# Reviewing a nanobody against a betaproteobacterial serine protease

The target is a serine protease, possibly just one domain of it, from unclassified Betaproteobacteria.

Target sequence: MTIKPSIVAVGTYQKIQNPRLIFLGTGFAFGSGNHIATNSHVLPEATLPDGPEIAVLLSKRNGENKLRRAKIVTKDPAHDLAVLRIDGHPLPSPLS

Starting nanobody: EVQLVESGGGLVQAGGSLRLSCVASGITDGLLQMAWYRQPPGNERDWVATILLDYTDYADSVKGRFTVSRDNAKNTLYLQMNSLEPEDTATYYCWDVPRKIWGQGTLVTVSS

Co-folded model of the target and the binder:
């Protein structure tokens, strides 16, 4: 088995925006697969309770796309890094 | 310089089908999120469909009738339009979402 992180698309999702999903950048899953590393500049400055949510899109593990909601855990703008957490089942990760 | 060129538009009877293409040139990183929009005569551009990886989504008015797809080897975006209605008459544009680049448009006219 080759060890490499799962790559995801990071964006915002809102039912009333058009398109509903807007791509912002890439990220990768790490650790147990519930956390996503991405660049902090990719993310919106803040999320509002009734505004667009951060989302991640999984690419084709079994040929199916899965769109998952994500929350910001931490941001480090000085190093252009951010960590997101997804709820539910962990993403496929070679480390898990 | 990235450029998008649409083709495949034309005149079609209601109930007919057309397939639109959008060829991207000047792309070094491949296509990311792409979208189709349409502008009916005298109206604003309305979103039609989007694709990112294998994820697709559609405006309610076209869901079930239109299918967006892509051929990454050719940097080409497609819109298959079936069961066309006169309300689908518009200039159709492709849009590169992250690069914010419009194509020139291709006219679709659906006659009753």
């Amino acid at each position: 088995m080759t060890i490499k992180p799962s790559i995801v698309a990071v964006g915002t999702y809102q039912k009333i925006q058009n398109p509903r999903l807007i791509f912002l950048g890439t990220g990768f899953a790490f650790g147990s697969g519930n956390h996503i590393a991405t660049n902090s500049h990719v993310l919106p400055e803040a999320t509002l309770p009734d505004g667009p949510e951060i989302a991640v899109l999984l690419s084709k593990r079994n040929g199916e796309n899965k769109l998952r909601r994500a929350k910001i855990v931490t941001k480090d703008p000085a190093h252009d890094l951010a960590v997101l957490r997804i709820d539910g089942h962990p993403l496929p990760s070679p480390l898990s | 310089e990235v450029q998008l060129v649409e083709s495949g538009g034309g005149l079609v009877q209601a109930g007919g089908s057309l397939r639109l293409s959008c060829v991207a040139s000047g792309i070094t990183d491949g296509l990311l999120q792409m979208a189709w929009y349409r502008q009916p005569p005298g109206n604003e551009r309305d979103w039609v469909a989007t694709i990112l990886l294998d994820y697709t989504d559609y405006a309610d008015s076209v869901k079930g009738r239109f299918t967006v797809s892509r051929d990454n080897a050719k940097n080409t975006l497609y819109l298959q339009m079936n069961s066309l209605e006169p309300e689908d008459t518009a200039t159709y544009y492709c849009w590169d979402v992250p690069r914010k680049i419009w194509g020139q448009g291709t006219l679709v006219t659906v006659s009753s």

The site spans the target's strand residues A9, Y13, L21, I22, F23, L57 and L58, and loop residues N18, P19, R20, S59, K60 and L67. Numbering is sequential along each chain, with no antibody scheme.

All structures and outcomes here are computed predictions, not measurements. Each step makes replacements in the template, the best binder so far, and is compared with it. Positions always refer to the binder.

## Step 1: positions 55 and 98

Changing Y to W at position 55 and P to K at position 98 is predicted to impair binding. In CDR2, the larger ring still packs against the target's L21 and L57 and also reaches L67. In CDR3, lysine only grazes the target's F23, where proline rested. That loss may outweigh the gain. The template stays.

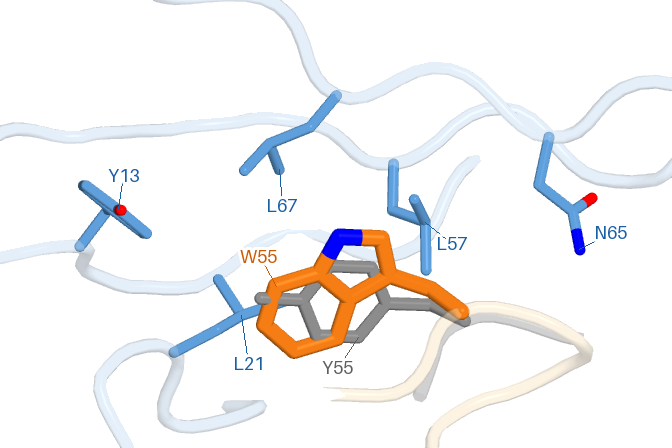
Y to W at position 55 near the target's L21, L57 and L67, with the old side chain gray, the new orange and target residues blue. Here and below, any dashes link polar atoms that lie close in one sampled model; some don't hold up in repeat predictions, and the text doesn't count them.

## Step 2: positions 35, 54 and 98

A to L at position 35, D to Y at 54 and P to M at 98 have a strongly negative predicted effect. Leucine gains contact with the target's P19, methionine keeps F23, and tyrosine trades a backbone hydrogen bond to N65 for packing on K60. Elsewhere, binder Y37 loses its hydrogen bond to the target's N18 backbone, and binder D57 stops packing on R20. Added bulk may displace that loop.

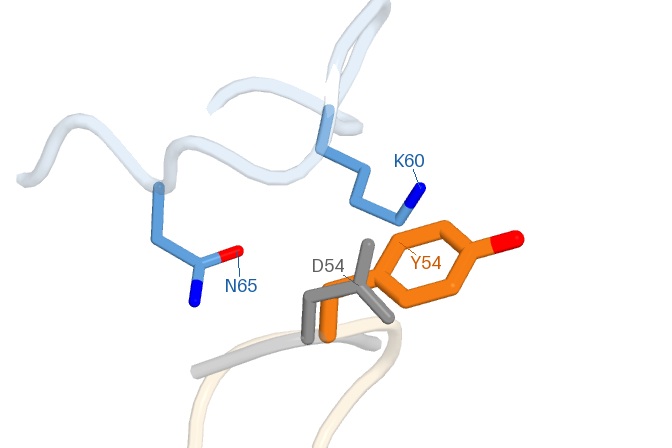
D to Y at position 54 with the target's K60 and N65.

## Step 3: positions 52, 53 and 58

L to Y at position 52, L to S at 53 and Y to S at 58 are expected to hurt badly. No reliable binding arrangement emerges, so the new contacts are unknown. Both CDR2 leucines pack on the target's L57 in the template, and L52 also meets F23. Polar groups may suit this greasy surface poorly.

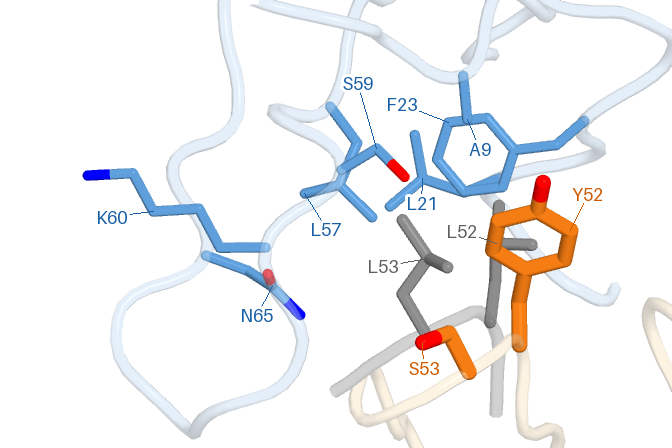
L to Y at position 52 and L to S at 53 with the target's F23 and L57.

## Step 4: positions 50, 52 and 54

The predicted effect of T to N at position 50, L to N at 52 and D to Y at 54 is sharply negative. The binder cannot be placed reliably. Amides replace side chains that rest on the target's P19, F23 and L57, plausibly burying polar atoms without partners.

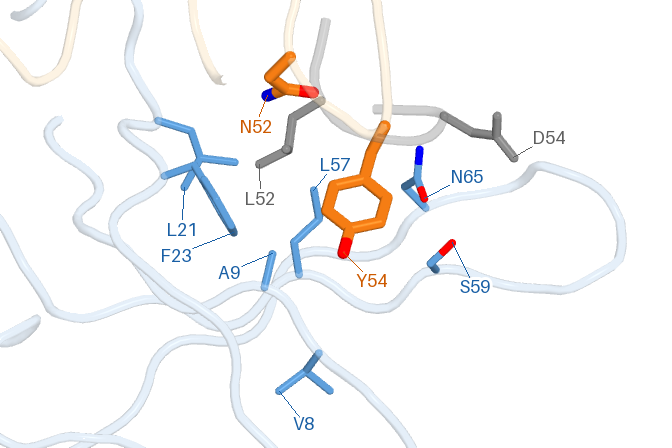
D to Y at position 54 and L to N at 52 with the target's F23, L57 and N65.

## Step 5: positions 32, 53 and 55

L to G at position 32, L to N at 53 and Y to W at 55 are predicted to be very damaging. The complex is uncertain. Glycine removes the CDR1 side chain that meets the target's F23, while asparagine offers L57 less nonpolar surface.

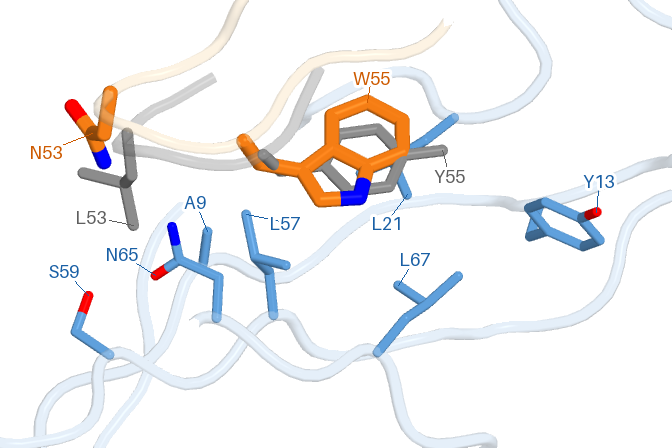
Y to W at position 55 and L to N at 53 with the target's L21, L57 and L67.

## Step 6: positions 55 and 57

Together, Y to R at position 55 and D to N at 57 are expected to hurt severely. The docking is unresolved. Arginine replaces a ring lying on target leucines, and neutral asparagine cannot keep the salt bridge to the target's R20. Either could be responsible.

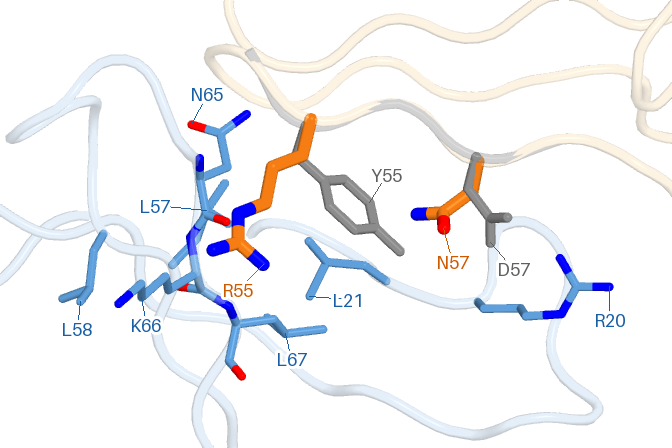
Y to R at position 55 and D to N at 57, overlaid on the template's pose, with the target's R20, L21 and L57.

## Step 7: positions 50, 54 and 58

T to I at position 50, D to E at 54 and Y to D at 58 are predicted to be very harmful. No dependable geometry results. Binder residues 54 and 58 hydrogen-bond through backbone atoms to the target's N65 and R20, so the old contacts offer little explanation. Isoleucine might crowd the target's P19.

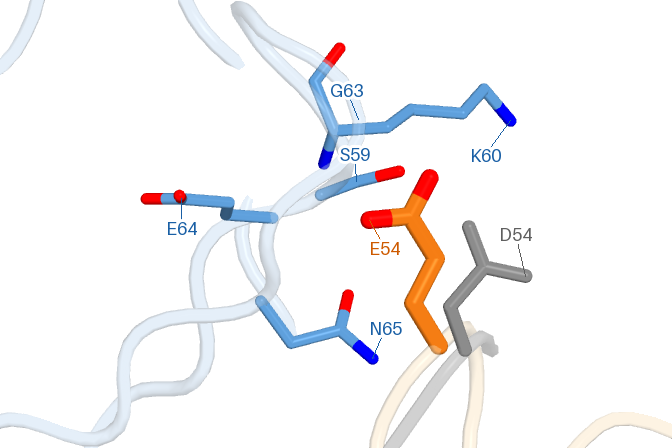
D to E at position 54, overlaid on the template's pose, with the target's K60, E64 and N65.

## Step 8: positions 33 and 55

Q to N at position 33 with Y to W at 55 is predicted to impair binding greatly. Placement is uncertain. The template's Q33, in CDR1, hydrogen-bonds to the target backbone at L21 and F23 and packs on F23. Asparagine, one carbon shorter, may not reach. Tryptophan permits a defined complex in step 1, which points suspicion at position 33.

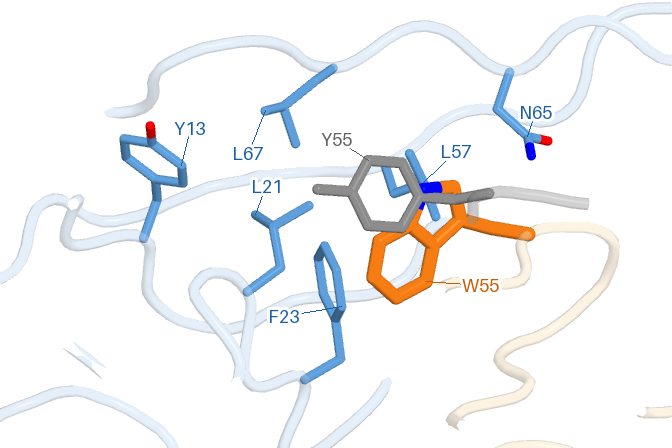
Y to W at position 55 with the target's L21, F23 and L57.

## Step 9: positions 35 and 50

A to P at position 35 and T to E at 50 have a heavily negative predicted effect. The model settles on no clear complex. Binder A35 has no consistent target contact, but proline could distort its strand. Glutamate brings charge where threonine meets the target's nonpolar P19.

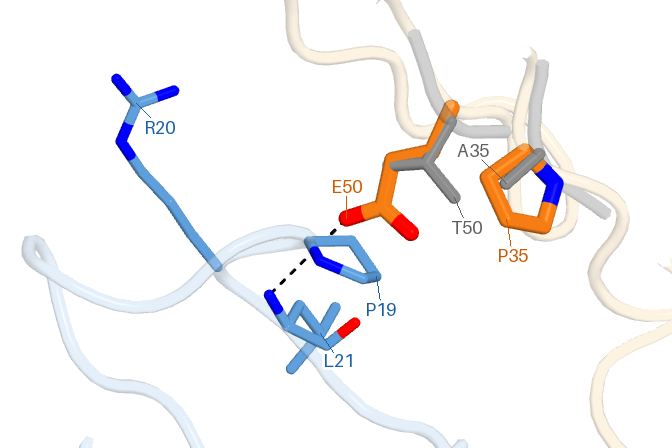
T to E at position 50 and A to P at 35 with the target's P19, R20 and L21.

## Step 10: positions 53 and 57

L to M at position 53 and D to N at 57 are predicted to be highly damaging. The interface is unresolved. Methionine remains hydrophobic enough for the target's L57, so removing the charge that pairs with its R20 seems the likelier cause.

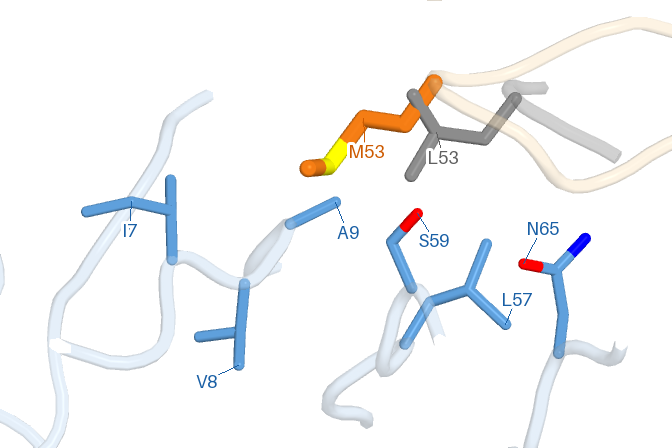
L to M at position 53 with the target's A9 and L57.

## Step 11: positions 54 and 55

D to P at position 54 and Y to N at 55 are expected to hurt considerably. The binder's orientation is unclear. Proline may distort the backbone that bonds to the target's N65, and asparagine lacks the ring that covers its L21 and L57.

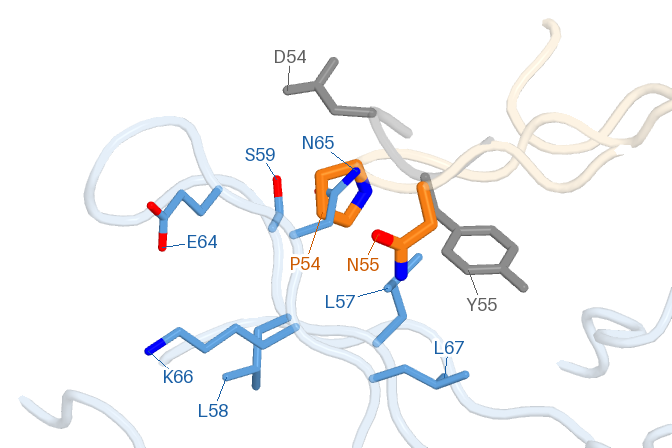
Y to N at position 55 and D to P at 54, overlaid on the template's pose, with the target's L57 and N65.

## Step 12: positions 32, 53 and 55

L to E at position 32, L to G at 53 and Y to T at 55 are predicted to be severely harmful. No trustworthy arrangement appears. All three strip nonpolar surface from residues facing the target's F23, L57 or L21, probably undermining the hydrophobic contact.

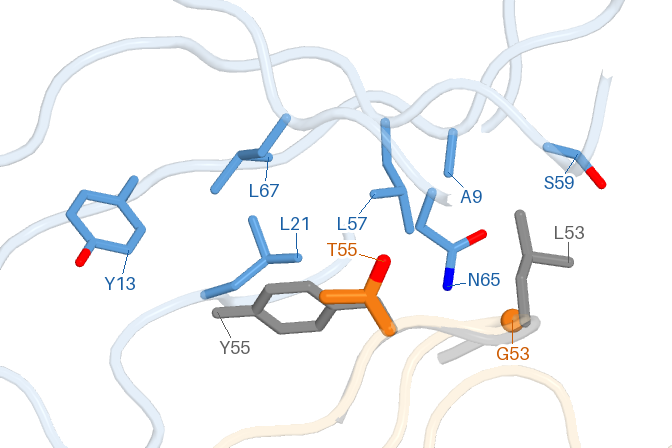
Y to T at position 55 and L to G at 53, overlaid on the template's pose, with the target's L21 and L57.

## Step 13: positions 54 and 55

For D to M at position 54 and Y to I at 55, the predicted effect is strongly negative. The docking is doubtful. Both newcomers are hydrophobic, so greasiness alone seems insufficient. Spanning the target's L21 and L57 may take a flat ring.

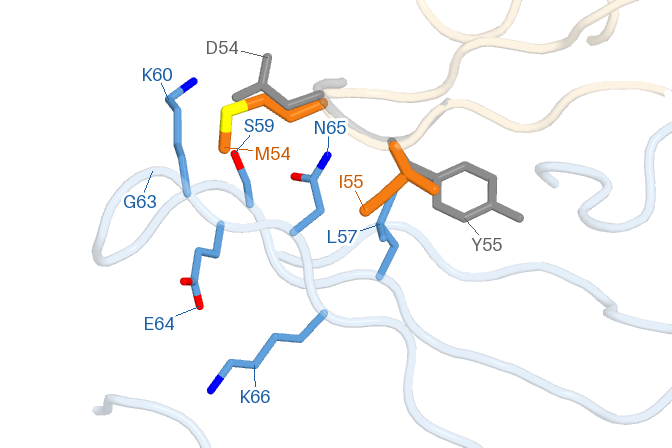
Y to I at position 55 and D to M at 54, overlaid on the template's pose, with the target's L57, K60 and N65.

## Step 14: positions 35, 55 and 98

A to I at position 35, Y to S at 55 and P to L at 98 are predicted to impair binding sharply. The complex is ill defined. Serine is probably too small to cover the target's L21 and L57, while the other replacements could cause crowding near its P19 and F23.

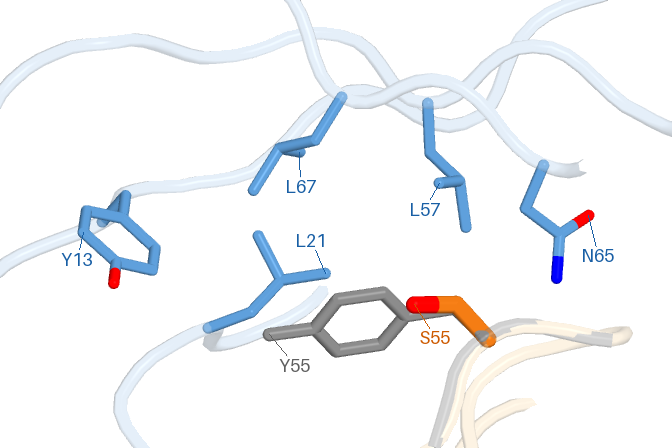
Y to S at position 55, overlaid on the template's pose, with the target's L21, L57 and L67.

## Step 15: positions 32, 52 and 57

L to K at position 32, L to I at 52 and D to P at 57 are expected to hurt greatly. No convincing placement is found. Lysine brings charge toward the target's F23, isoleucine reshapes the side chain meeting F23 and L57, and proline cannot salt-bridge to R20. The starting design remains the template.

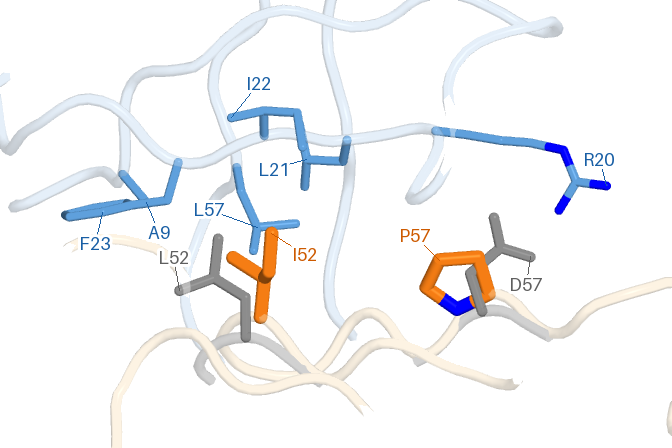
L to I at position 52 and D to P at 57, overlaid on the template's pose, with the target's R20, F23 and L57.

## Step 16: positions 53 and 58

L to F at position 53 and Y to E at 58 are predicted to improve binding. Phenylalanine packs on the target's A9 instead of L57. Glutamate keeps the backbone hydrogen bond to the target's R20, although binder D57 loses its packing there. Extra negative charge near the arginine may help, but no new salt bridge appears, and neither replacement is tested alone. This becomes the template.

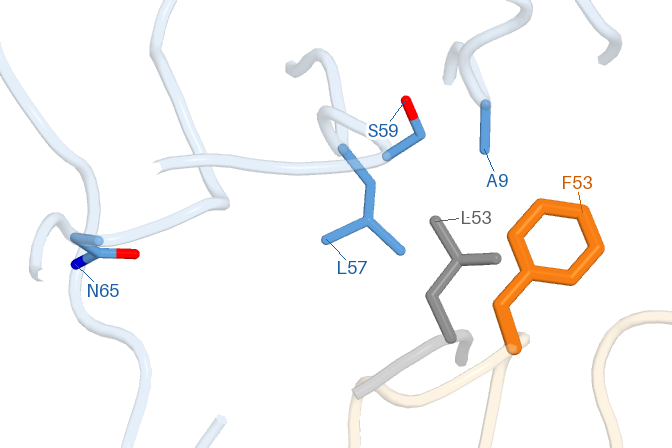
L to F at position 53 with the target's A9 and L57.

## Step 17: positions 32, 53 and 54

L to V at position 32, F to L at 53 and D to Y at 54 are predicted to be advantageous. Valine keeps contact with the target's F23, and leucine returns from A9 to L57. Tyrosine gives up the template's salt bridge to the target's K66, but packs on L57, S59 and K60 and hydrogen-bonds to the L58 backbone.

This broader contact plausibly contributes, although the same tyrosine appears in unfavorable steps 2 and 4, so its surroundings seem to matter. All three replacements are kept.

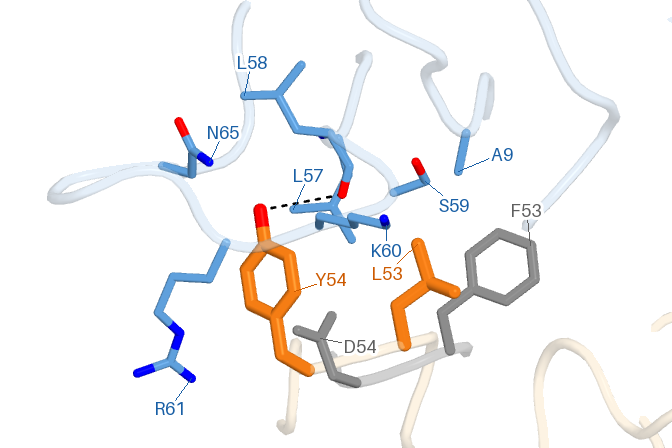
D to Y at position 54 and F to L at 53 with the target's A9, L57, L58, S59 and K60.

## What the predictions favor

The best design comes from step 17 and differs from the start by V32, Y54 and E58. Its modelled interface is moderately confident.

Final nanobody: EVQLVESGGGLVQAGGSLRLSCVASGITDGLVQMAWYRQPPGNERDWVATILLYYTDEADSVKGRFTVSRDNAKNTLYLQMNSLEPEDTATYYCWDVPRKIWGQGTLVTVSS

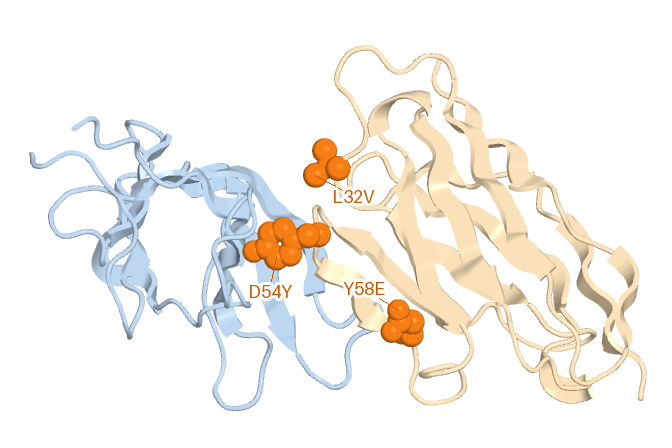
The final complex, target pale blue and binder pale orange, with side chains that differ from the start as orange spheres.

Every step changes several residues, so preferences at single positions are inferences. The predictions favor hydrophobic cover for the target's L21, F23 and L57: valine or leucine at position 32, leucine at 52, leucine or phenylalanine at 53, and tyrosine at 55. Tyrosine at 54 can extend that cover toward the target's K60.

Polar anchors accompany this packing. Binder Q33 and Y37 hydrogen-bond to the target backbone, while binder T50 and W47 rest on its P19. The target's R20 pairs with binder D57 and D60 and accommodates E58 alongside. Binder K63 places a like charge near that arginine, an untested possible weakness.

The predictions disfavor combinations that shorten Q33, neutralize D57, remove the ring at 55, enlarge A35, replace T50 or P98, or put tiny or polar side chains at 32, 52 or 53.